# Editing a nanobody against a putative quinol monooxygenase

The starting design is a nanobody (VHH) modelled against a putative quinol monooxygenase from Actinomycetes, possibly just one domain of it.

Target: MRIVHGGITVDPAHVAEVEAQGAAFQKLCLEETGCVEYQLSWKLGEAENLRLLEVWTTAADHEAHKEQAHTQAWTTFISGAAAAPPKFAQYDDVE

Starting design: EVQLVESGGGTVQPGGSLRLSCEVSGTDISLAILGWDRQAPGKQRELVATISPRGYAKYADSVKGRFAISRDKDKNTVYLEMNNLKPEDTAVYYCDVNLFSWAGGTQYESWGQGTQVTVSS

Structure prediction before any mutation:
Amino acid sequence: MRIVHGGITVDPAHVAEVEAQGAAFQKLCLEETGCVEYQLSWKLGEAENLRLLEVWTTAADHEAHKEQAHTQAWTTFISGAAAAPPKFAQYDDVE
Amino acid sequence: EVQLVESGGGTVQPGGSLRLSCEVSGTDISLAILGWDRQAPGKQRELVATISPRGYAKYADSVKGRFAISRDKDKNTVYLEMNNLKPEDTAVYYCDVNLFSWAGGTQYESWGQGTQVTVSS
Repeated sequence: MRIVHGGITVDPAHVAEVEAQGAAFQKLCLEETGCVEYQLSWKLGEAENLRLLEVWTTAADHEAHKEQAHTQAWTTFISGAAAAPPKFAQYDDVE
Repeated sequence: EVQLVESGGGTVQPGGSLRLSCEVSGTDISLAILGWDRQAPGKQRELVATISPRGYAKYADSVKGRFAISRDKDKNTVYLEMNNLKPEDTAVYYCDVNLFSWAGGTQYESWGQGTQVTVSS
């Protein structure tokens, strides 16, 4: 099982757009093979801090997720809406 | 290979102004977060300013209202306009480029050799 967690600070002018696009993206991720959890959340007290939790059955399922059209579209969108680089951690072989 | 070349440093009296430039080559900066850091002698490197791909600027509290960051996508260049300079602004200033991939978890950061800013009191 693979777990990814972390967050990104978004441009304050784009928070509403990030929420709308993120909700749509999250829904598509949850339909993917091997997706146990894909959760985007706003951090309490930090309205621009978008938190991420991903849980995948296998590393291969997570690698396949990176190639999905909706993942590539989101990646381009969120890179343009970021105010600071993300901080993520990845854990492999979690039981 | 990504290269960053800073210029525009120099010596100025307190209250003076300088404009730093940084030309970036070897990568497309259209989705990069660009920035300026500084390091005074014997101190840790500190963030001065960043600018997002869509032009959102953030500043350290110590420079707010005095410094302005901007970017020119056509020239692949980032600028720092420094006004009302103080002796505590004396440092080597480094241009910084940050690229990341959300899905890949990959983060790339690079900076140049730096340009000296000296504010004589």

Numbering is sequential along each chain, with no antibody scheme. All structures and binding effects here are computed, and none is measured.

The binder's CDR3 sets W102 among the target's I8, L40, L52, W74, T75, I78 and F88, with a hydrogen bond to Y38 and the binder's F100 alongside. CDR1 meets the target's S79 helix and the following loop, while CDR2 reaches the target's D11, P12 and H14. Each mutant is compared with the baseline, the best design so far.

## S52G and R54S

Q: In CDR2, S52 grazes the target's D11, A82 and A83. R54 hydrogen-bonds to the target's H14 and G80 backbone and salt-bridges to E17. Could S52G with R54S boost affinity?

A: Yes, binding is predicted to improve, and both edits enter the baseline. G52 still brushes A82 and A83, and S54 hydrogen-bonds to D11. Smaller residues may seat this loop more comfortably, though neither edit is tested alone.

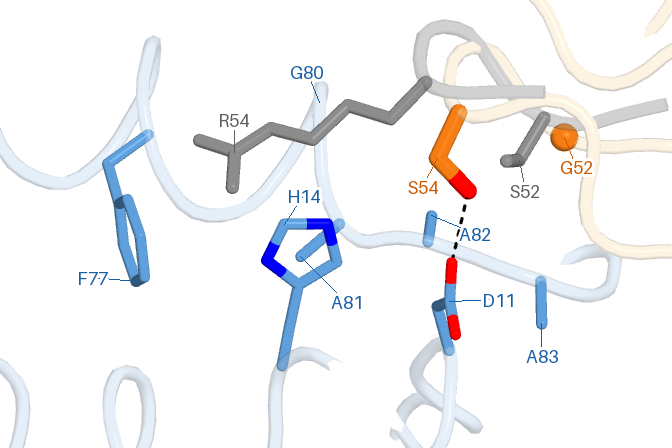
R54S and S52G near the target's D11, H14 and G80, with old side chains gray, new ones orange and target residues blue. Throughout, dashed lines are the polar contacts of just the one model drawn; the text follows the consensus of the predictions, so the two can differ.

## I33M

Q: I33, in CDR1, rests on the target's A82, A84 and P85. Is the I33M mutant worse at binding than the baseline?

A: Yes, it is predicted to be worse. M33 trades A82 for A83. Flexible methionine may cost more to hold still than branched isoleucine does in this setting.

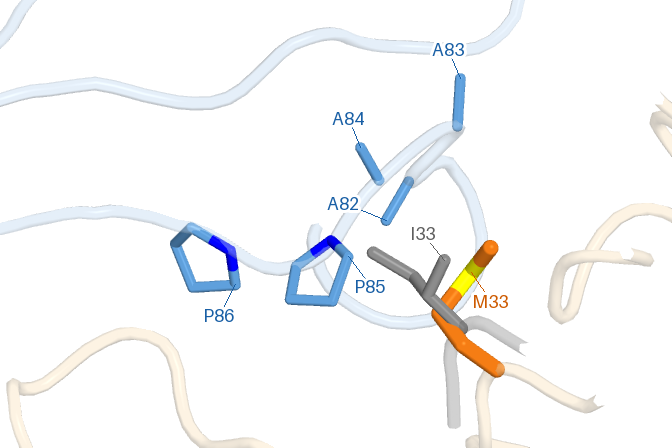
I33M beside the target's A82 through P86.

## I33M and Q107N

Q: I33 lies on that same loop, and CDR3's Q107 leans on the target's P86 and hydrogen-bonds to its backbone. With I33M and Q107N, does the binder hold on any differently?

A: Yes, it is predicted to lose hold. M33 leaves P85, and the shorter N107 loses its grip on P86. The binder's L31 and A103 also shed contacts, suggesting wider loosening.

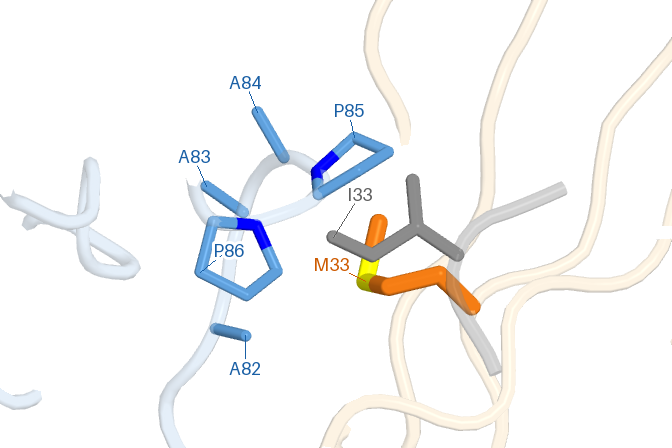
I33M against the target's A82, A83, A84 and P85.

## G105L and Q107N

Q: In CDR3, G105 has no lasting target contact, while Q107 bonds to the target's P86 backbone. Suppose G105L and Q107N were present. Would this become a poorer binder?

A: No, a better one by prediction, and both edits are kept. L105 covers the target's strand residues V4 and F88, while N107 only skims P85 and P86. The binder's A103 moves from the target's K66 to T75, gaining a backbone hydrogen bond. New hydrophobic burial plausibly helps, although leucine is not tested alone.

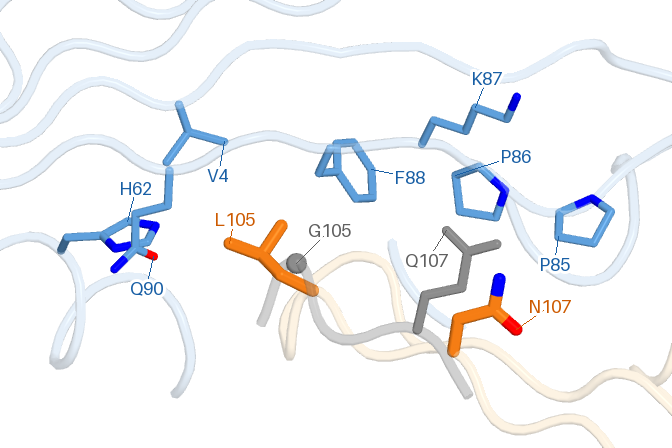
G105L and Q107N near the target's V4, P85, P86 and F88.

## L31F, I33R and N98S

Q: CDR1's L31 touches the target's S79, I33 touches A84 and P85, and CDR3's N98 also meets P85. Are L31F, I33R and N98S together likely to harm binding?

A: Yes, the predicted harm is large, and the binder cannot be placed reliably. A charge facing the nonpolar loop could be costly, but any of these edits might contribute.

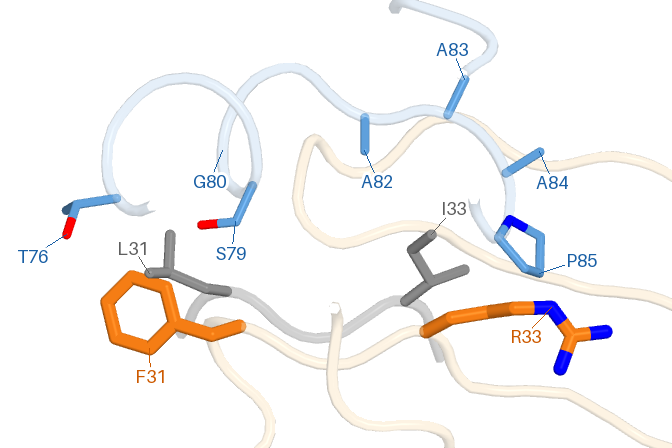
I33R and L31F near the target's S79, A84 and P85.

## N98I

Q: N98 holds a polar amide against the target's P85. Could N98I boost affinity?

A: Yes, predicted binding improves, and I98 joins the baseline. It keeps the P85 contact, and the binder's N107 gains a hydrogen bond to the target's P86 backbone. Proline's ring offers no hydrogen-bond partner, so a hydrocarbon side chain probably suits it better.

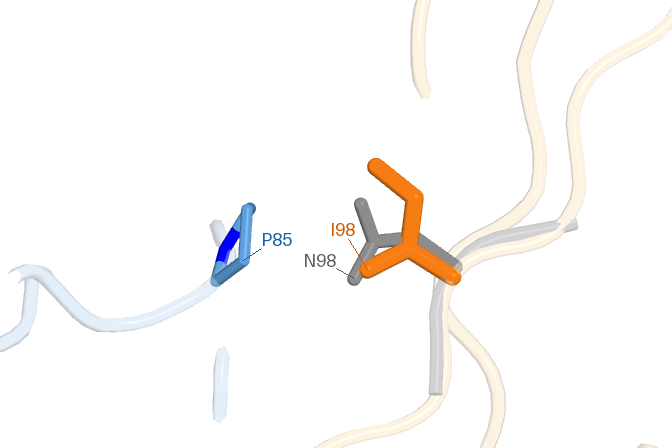
N98I next to the target's P85.

## I33M and A57P

Q: I33 sits on the target's A84 and P85, while CDR2's A57 stays off the target. Is the mutant with I33M and A57P worse at binding?

A: Yes, it is computed to be worse. M33 spreads across A82 through P85, P57 stays clear, and the binder's K58 reaches the target's A83. These added contacts do not explain the decline.

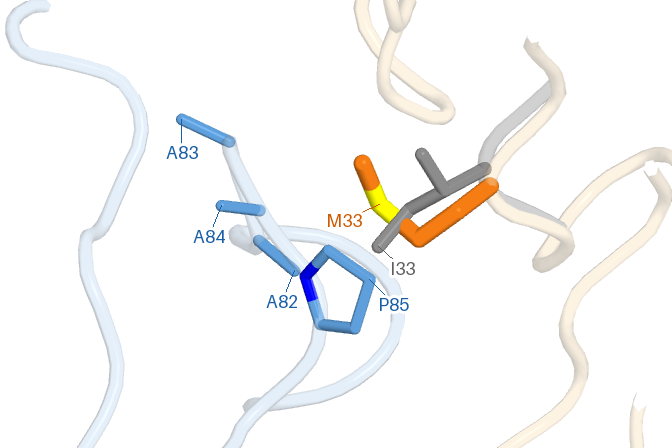
I33M along the target's A82 through P85.

## S54R and N107S

Q: S54 now hydrogen-bonds to the target's H14 and G80 backbone, and N107 to its P86 backbone. With S54R and N107S, does the binder hold on any differently?

A: Yes, its predicted hold is far weaker. R54 keeps those bonds and restores the E17 salt bridge, but S107 lets go of P86, and the binder's F100 leaves the target's I78. The lost backbone bond, a bulky residue at 54, or both may be responsible.

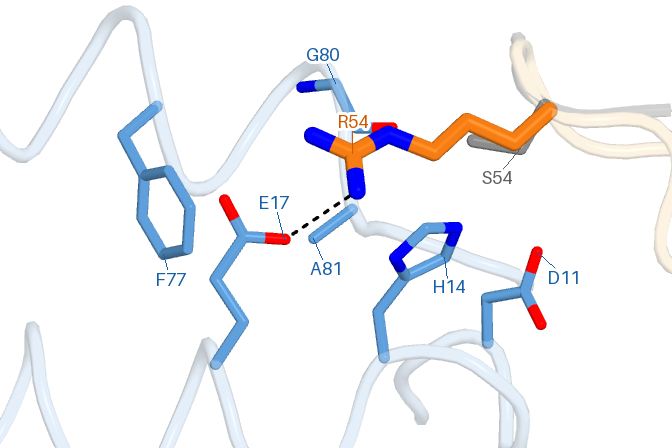
S54R near the target's H14, E17 and G80.

## S54K and Y56F

Q: S54 bonds to the target's H14 and G80, while CDR2's Y56 lies against D11, P12 and A83. Would S54K with Y56F make a poorer binder?

A: Yes, a far poorer one in the model. K54 touches G80 without the hydrogen bonds. F56 adds the target's V10 and A82, but the binder's A103 loses T75. A long, positive residue may fit poorly at 54, though losing tyrosine's hydroxyl could also matter.

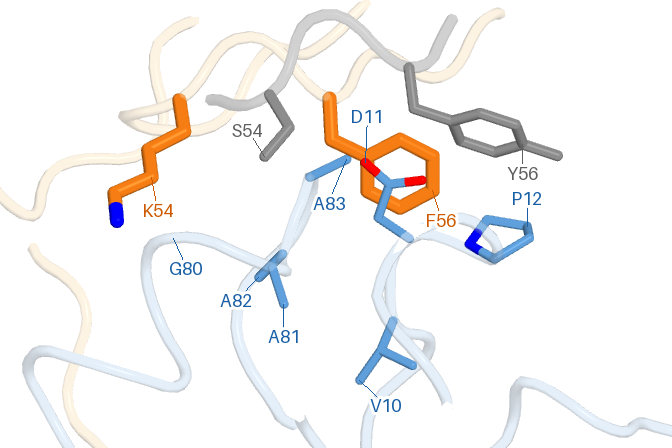
Y56F and S54K near the target's D11, P12, G80 and A83.

## I33M, A57P and E109R

Q: I33 contacts the target's A84 and P85, whereas A57 and CDR3's E109 have no regular partner there. Are I33M, A57P and E109R likely to be harmful?

A: Yes, predicted binding falls. M33 covers A82 through A84 but gives up P85, and neither P57 nor R109 engages the target. The charge reversal brings no visible compensation.

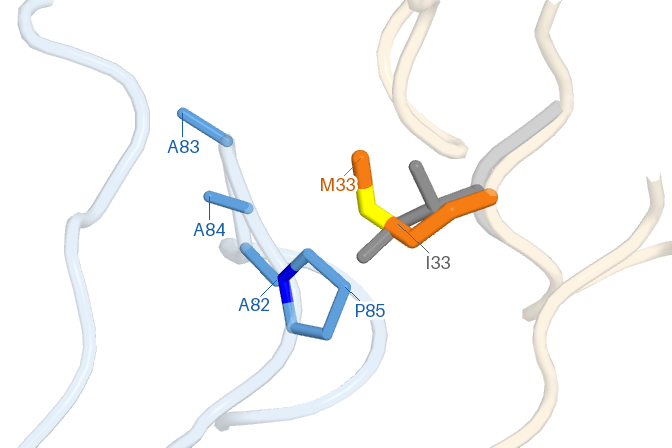
I33M beside the target's A82, A83, A84 and P85.

## L31I and A103K

Q: L31 meets the target's S79, and A103 rests on T75, hydrogen-bonding to it through the backbone. Could L31I with A103K boost affinity?

A: No, predicted binding stays about level, so the baseline stands. I31 loses contact, while K103 makes a backbone hydrogen bond with the target's K66 and a salt bridge with E67. The binder's F100 trades the target's I8, I78 and S79 for F88. Gains and losses may cancel.

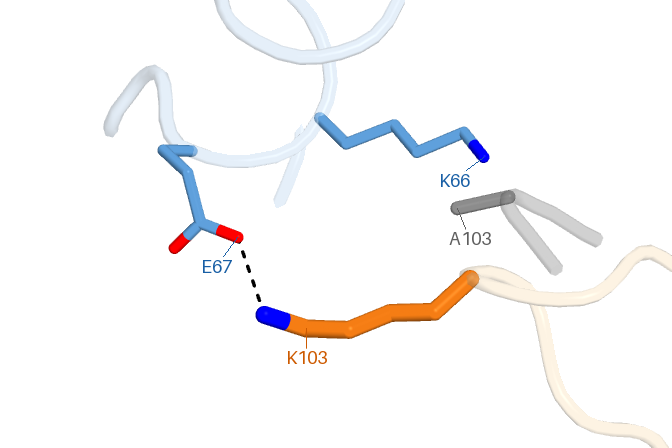
A103K near the target's K66 and E67, with the old binder laid onto the new pose.

## F100W and S101N

Q: In CDR3, F100 nestles against the target's I8, I78, S79, A82 and P86, and S101 grazes T75. Is the mutant with F100W and S101N worse at binding?

A: Yes, it is predicted to be worse. W100 keeps those neighbours and adds F88, while N101 still grazes T75. The contacts show no clear cause, though the larger ring might strain the fit.

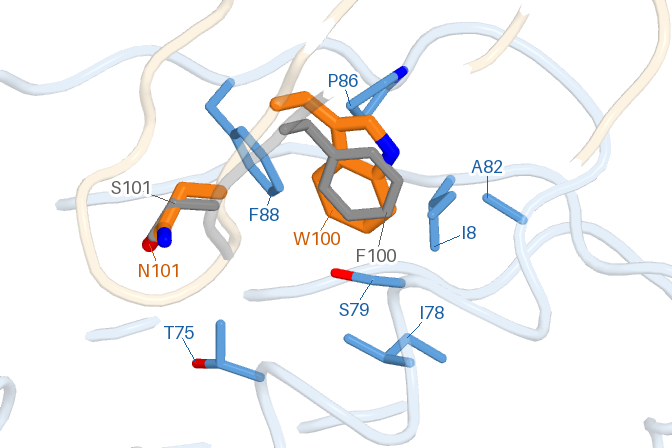
F100W and S101N near the target's I8, T75, I78 and F88.

## P53Y and W102L

Q: CDR2's P53 touches the target's G80, and W102 fills the pocket around I8, W74 and F88, bonding to Y38. With P53Y and W102L, does the binder hold on any differently?

A: Yes, predicted binding drops sharply, and no dependable arrangement emerges. Leucine lacks tryptophan's broad ring and hydrogen-bond donor, so an anchor is probably lost. Tyrosine could also disrupt CDR2.

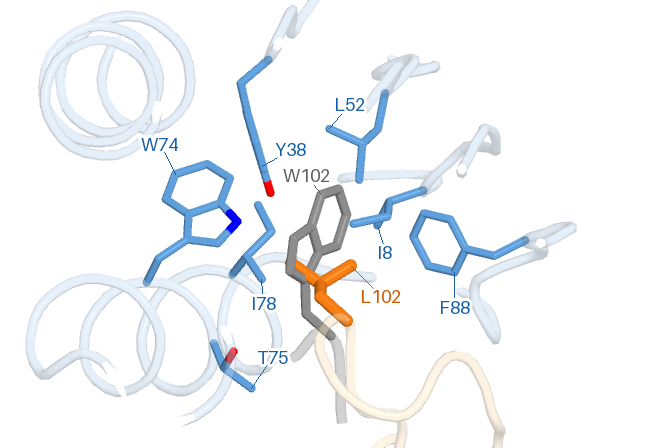
W102L among the target's I8, Y38, W74 and F88.

## I29T, I33M and G104R

Q: CDR1's I29 and CDR3's G104 make no sustained target contact, while I33 lies on the target's A84 and P85. Would I29T, I33M and G104R make a poorer binder?

A: No, a better one by prediction, and all three are carried forward. M33 spans A82 through P85, T29 stays clear, and R104 just brushes the target's K66. The binder's F100 gains the target's P85 but loses I8 and I78. Since I33M alone fared worse on an earlier baseline, its companions or the changed background may matter. The contacts do not settle it.

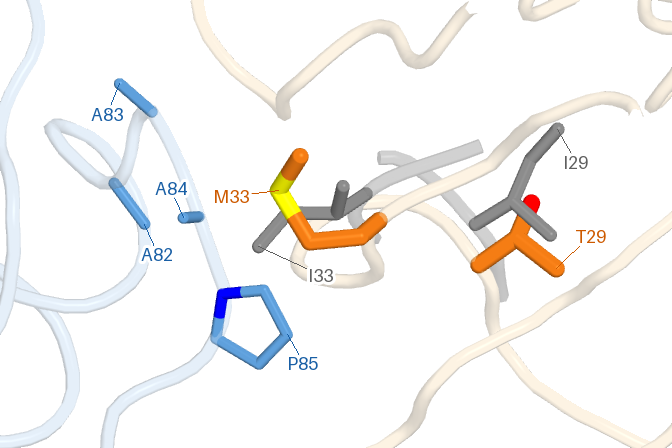
I33M and I29T, with the target's A82 through P85.

## A57P and L99R

Q: Neither A57 nor CDR3's L99 consistently touches the target. Are A57P and L99R likely to harm binding?

A: Yes, they are predicted to be harmful. Both new residues stay off the target, while the binder's F100 swaps the target's P85 for I8 and I78. An indirect effect on loop shape is possible.

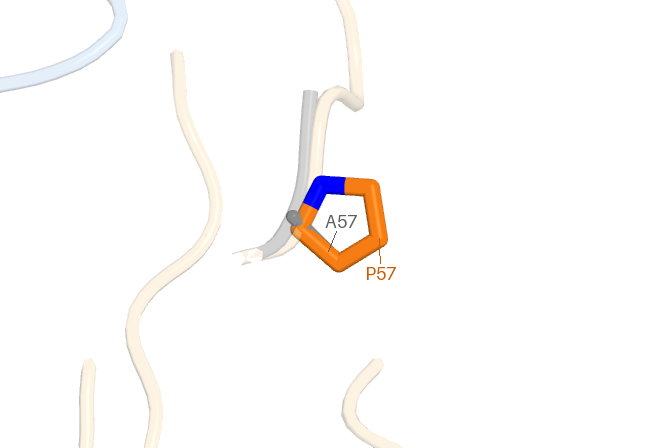
A57P, with no target residue close enough to be drawn.

## S101K, A103V and L105W

Q: S101 skims the target's T75 and F88, A103 bonds to T75, and L105 covers V4 and F88. Could S101K, A103V and L105W boost affinity?

A: No, binding is expected to weaken. W105 adds a hydrogen bond to the target's Q90, but K101 loses contact and V103's backbone bond moves to K66. The binder's F100 leaves the target's S79, A82 and P85, so the extra bulk may displace CDR3.

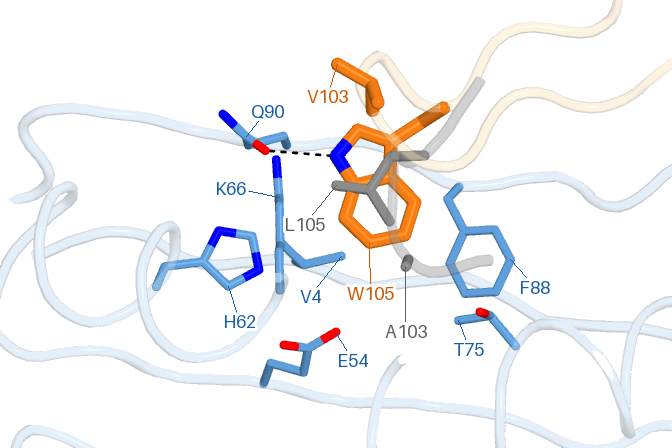
L105W and A103V near the target's V4, K66, F88 and Q90.

## I98R

Q: I98 rests on the target's P85. Is the I98R mutant worse at binding than the baseline?

A: Yes, it is predicted to be worse. R98 still touches P85, but the binder's M33 loses the target's A84. Like the earlier asparagine, arginine probably suits this nonpolar spot less well than isoleucine.

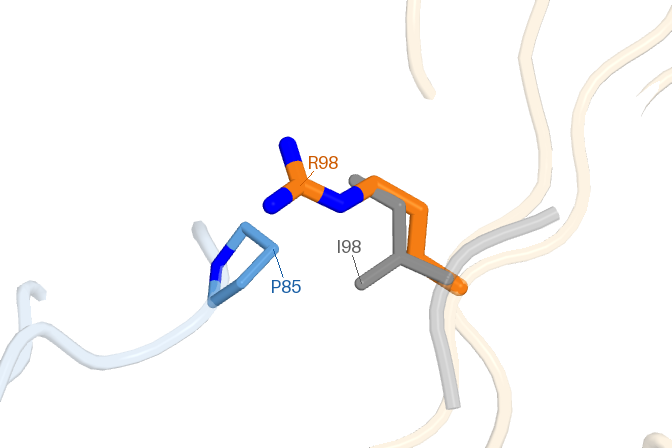
I98R next to the target's P85.

## What this target wants

The overall best carries I29T, I33M, S52G, R54S, N98I, G104R, G105L and Q107N. It is predicted to bind far better than the start, with a confidently modelled interface.

Final design: EVQLVESGGGTVQPGGSLRLSCEVSGTDTSLAMLGWDRQAPGKQRELVATIGPSGYAKYADSVKGRFAISRDKDKNTVYLEMNNLKPEDTAVYYCDVILFSWARLTNYESWGQGTQVTVSS

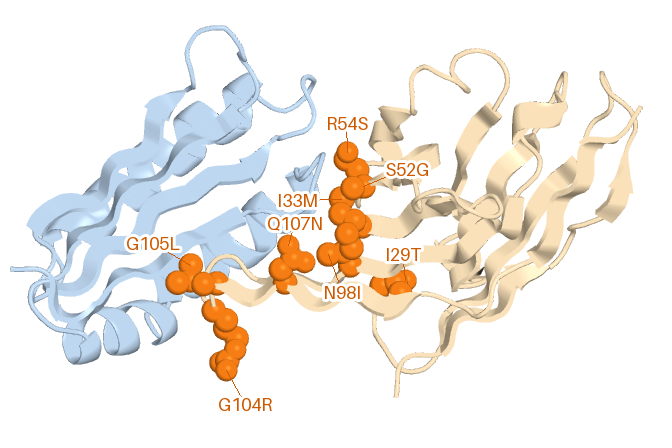
The whole final complex, with the target pale blue, the binder pale orange and side chains that differ from the start as orange spheres.

The predictions favor a largely hydrophobic CDR3: W102 in the pocket by the target's Y38, F100 beside it, and L105 over the target's V4 and F88. The clearest single-edit preference is for nonpolar isoleucine at binder position 98, against the target's P85.

Around this core, they favor a small, polar S54 and an aromatic Y56 near the target's D11, a compact A103 by its T75, and an amide at 107 that reaches its P86 backbone. Binder position 33 appears to need a nonpolar side chain, with methionine's value depending on context.

The predictions argue against arginine at 98. More tentatively, because the edits came in groups, they discourage long positive residues at 54, proline at 57, tryptophan at 100 or 105, and shrinking W102. Extra contacts or a salt bridge do not guarantee better predicted binding.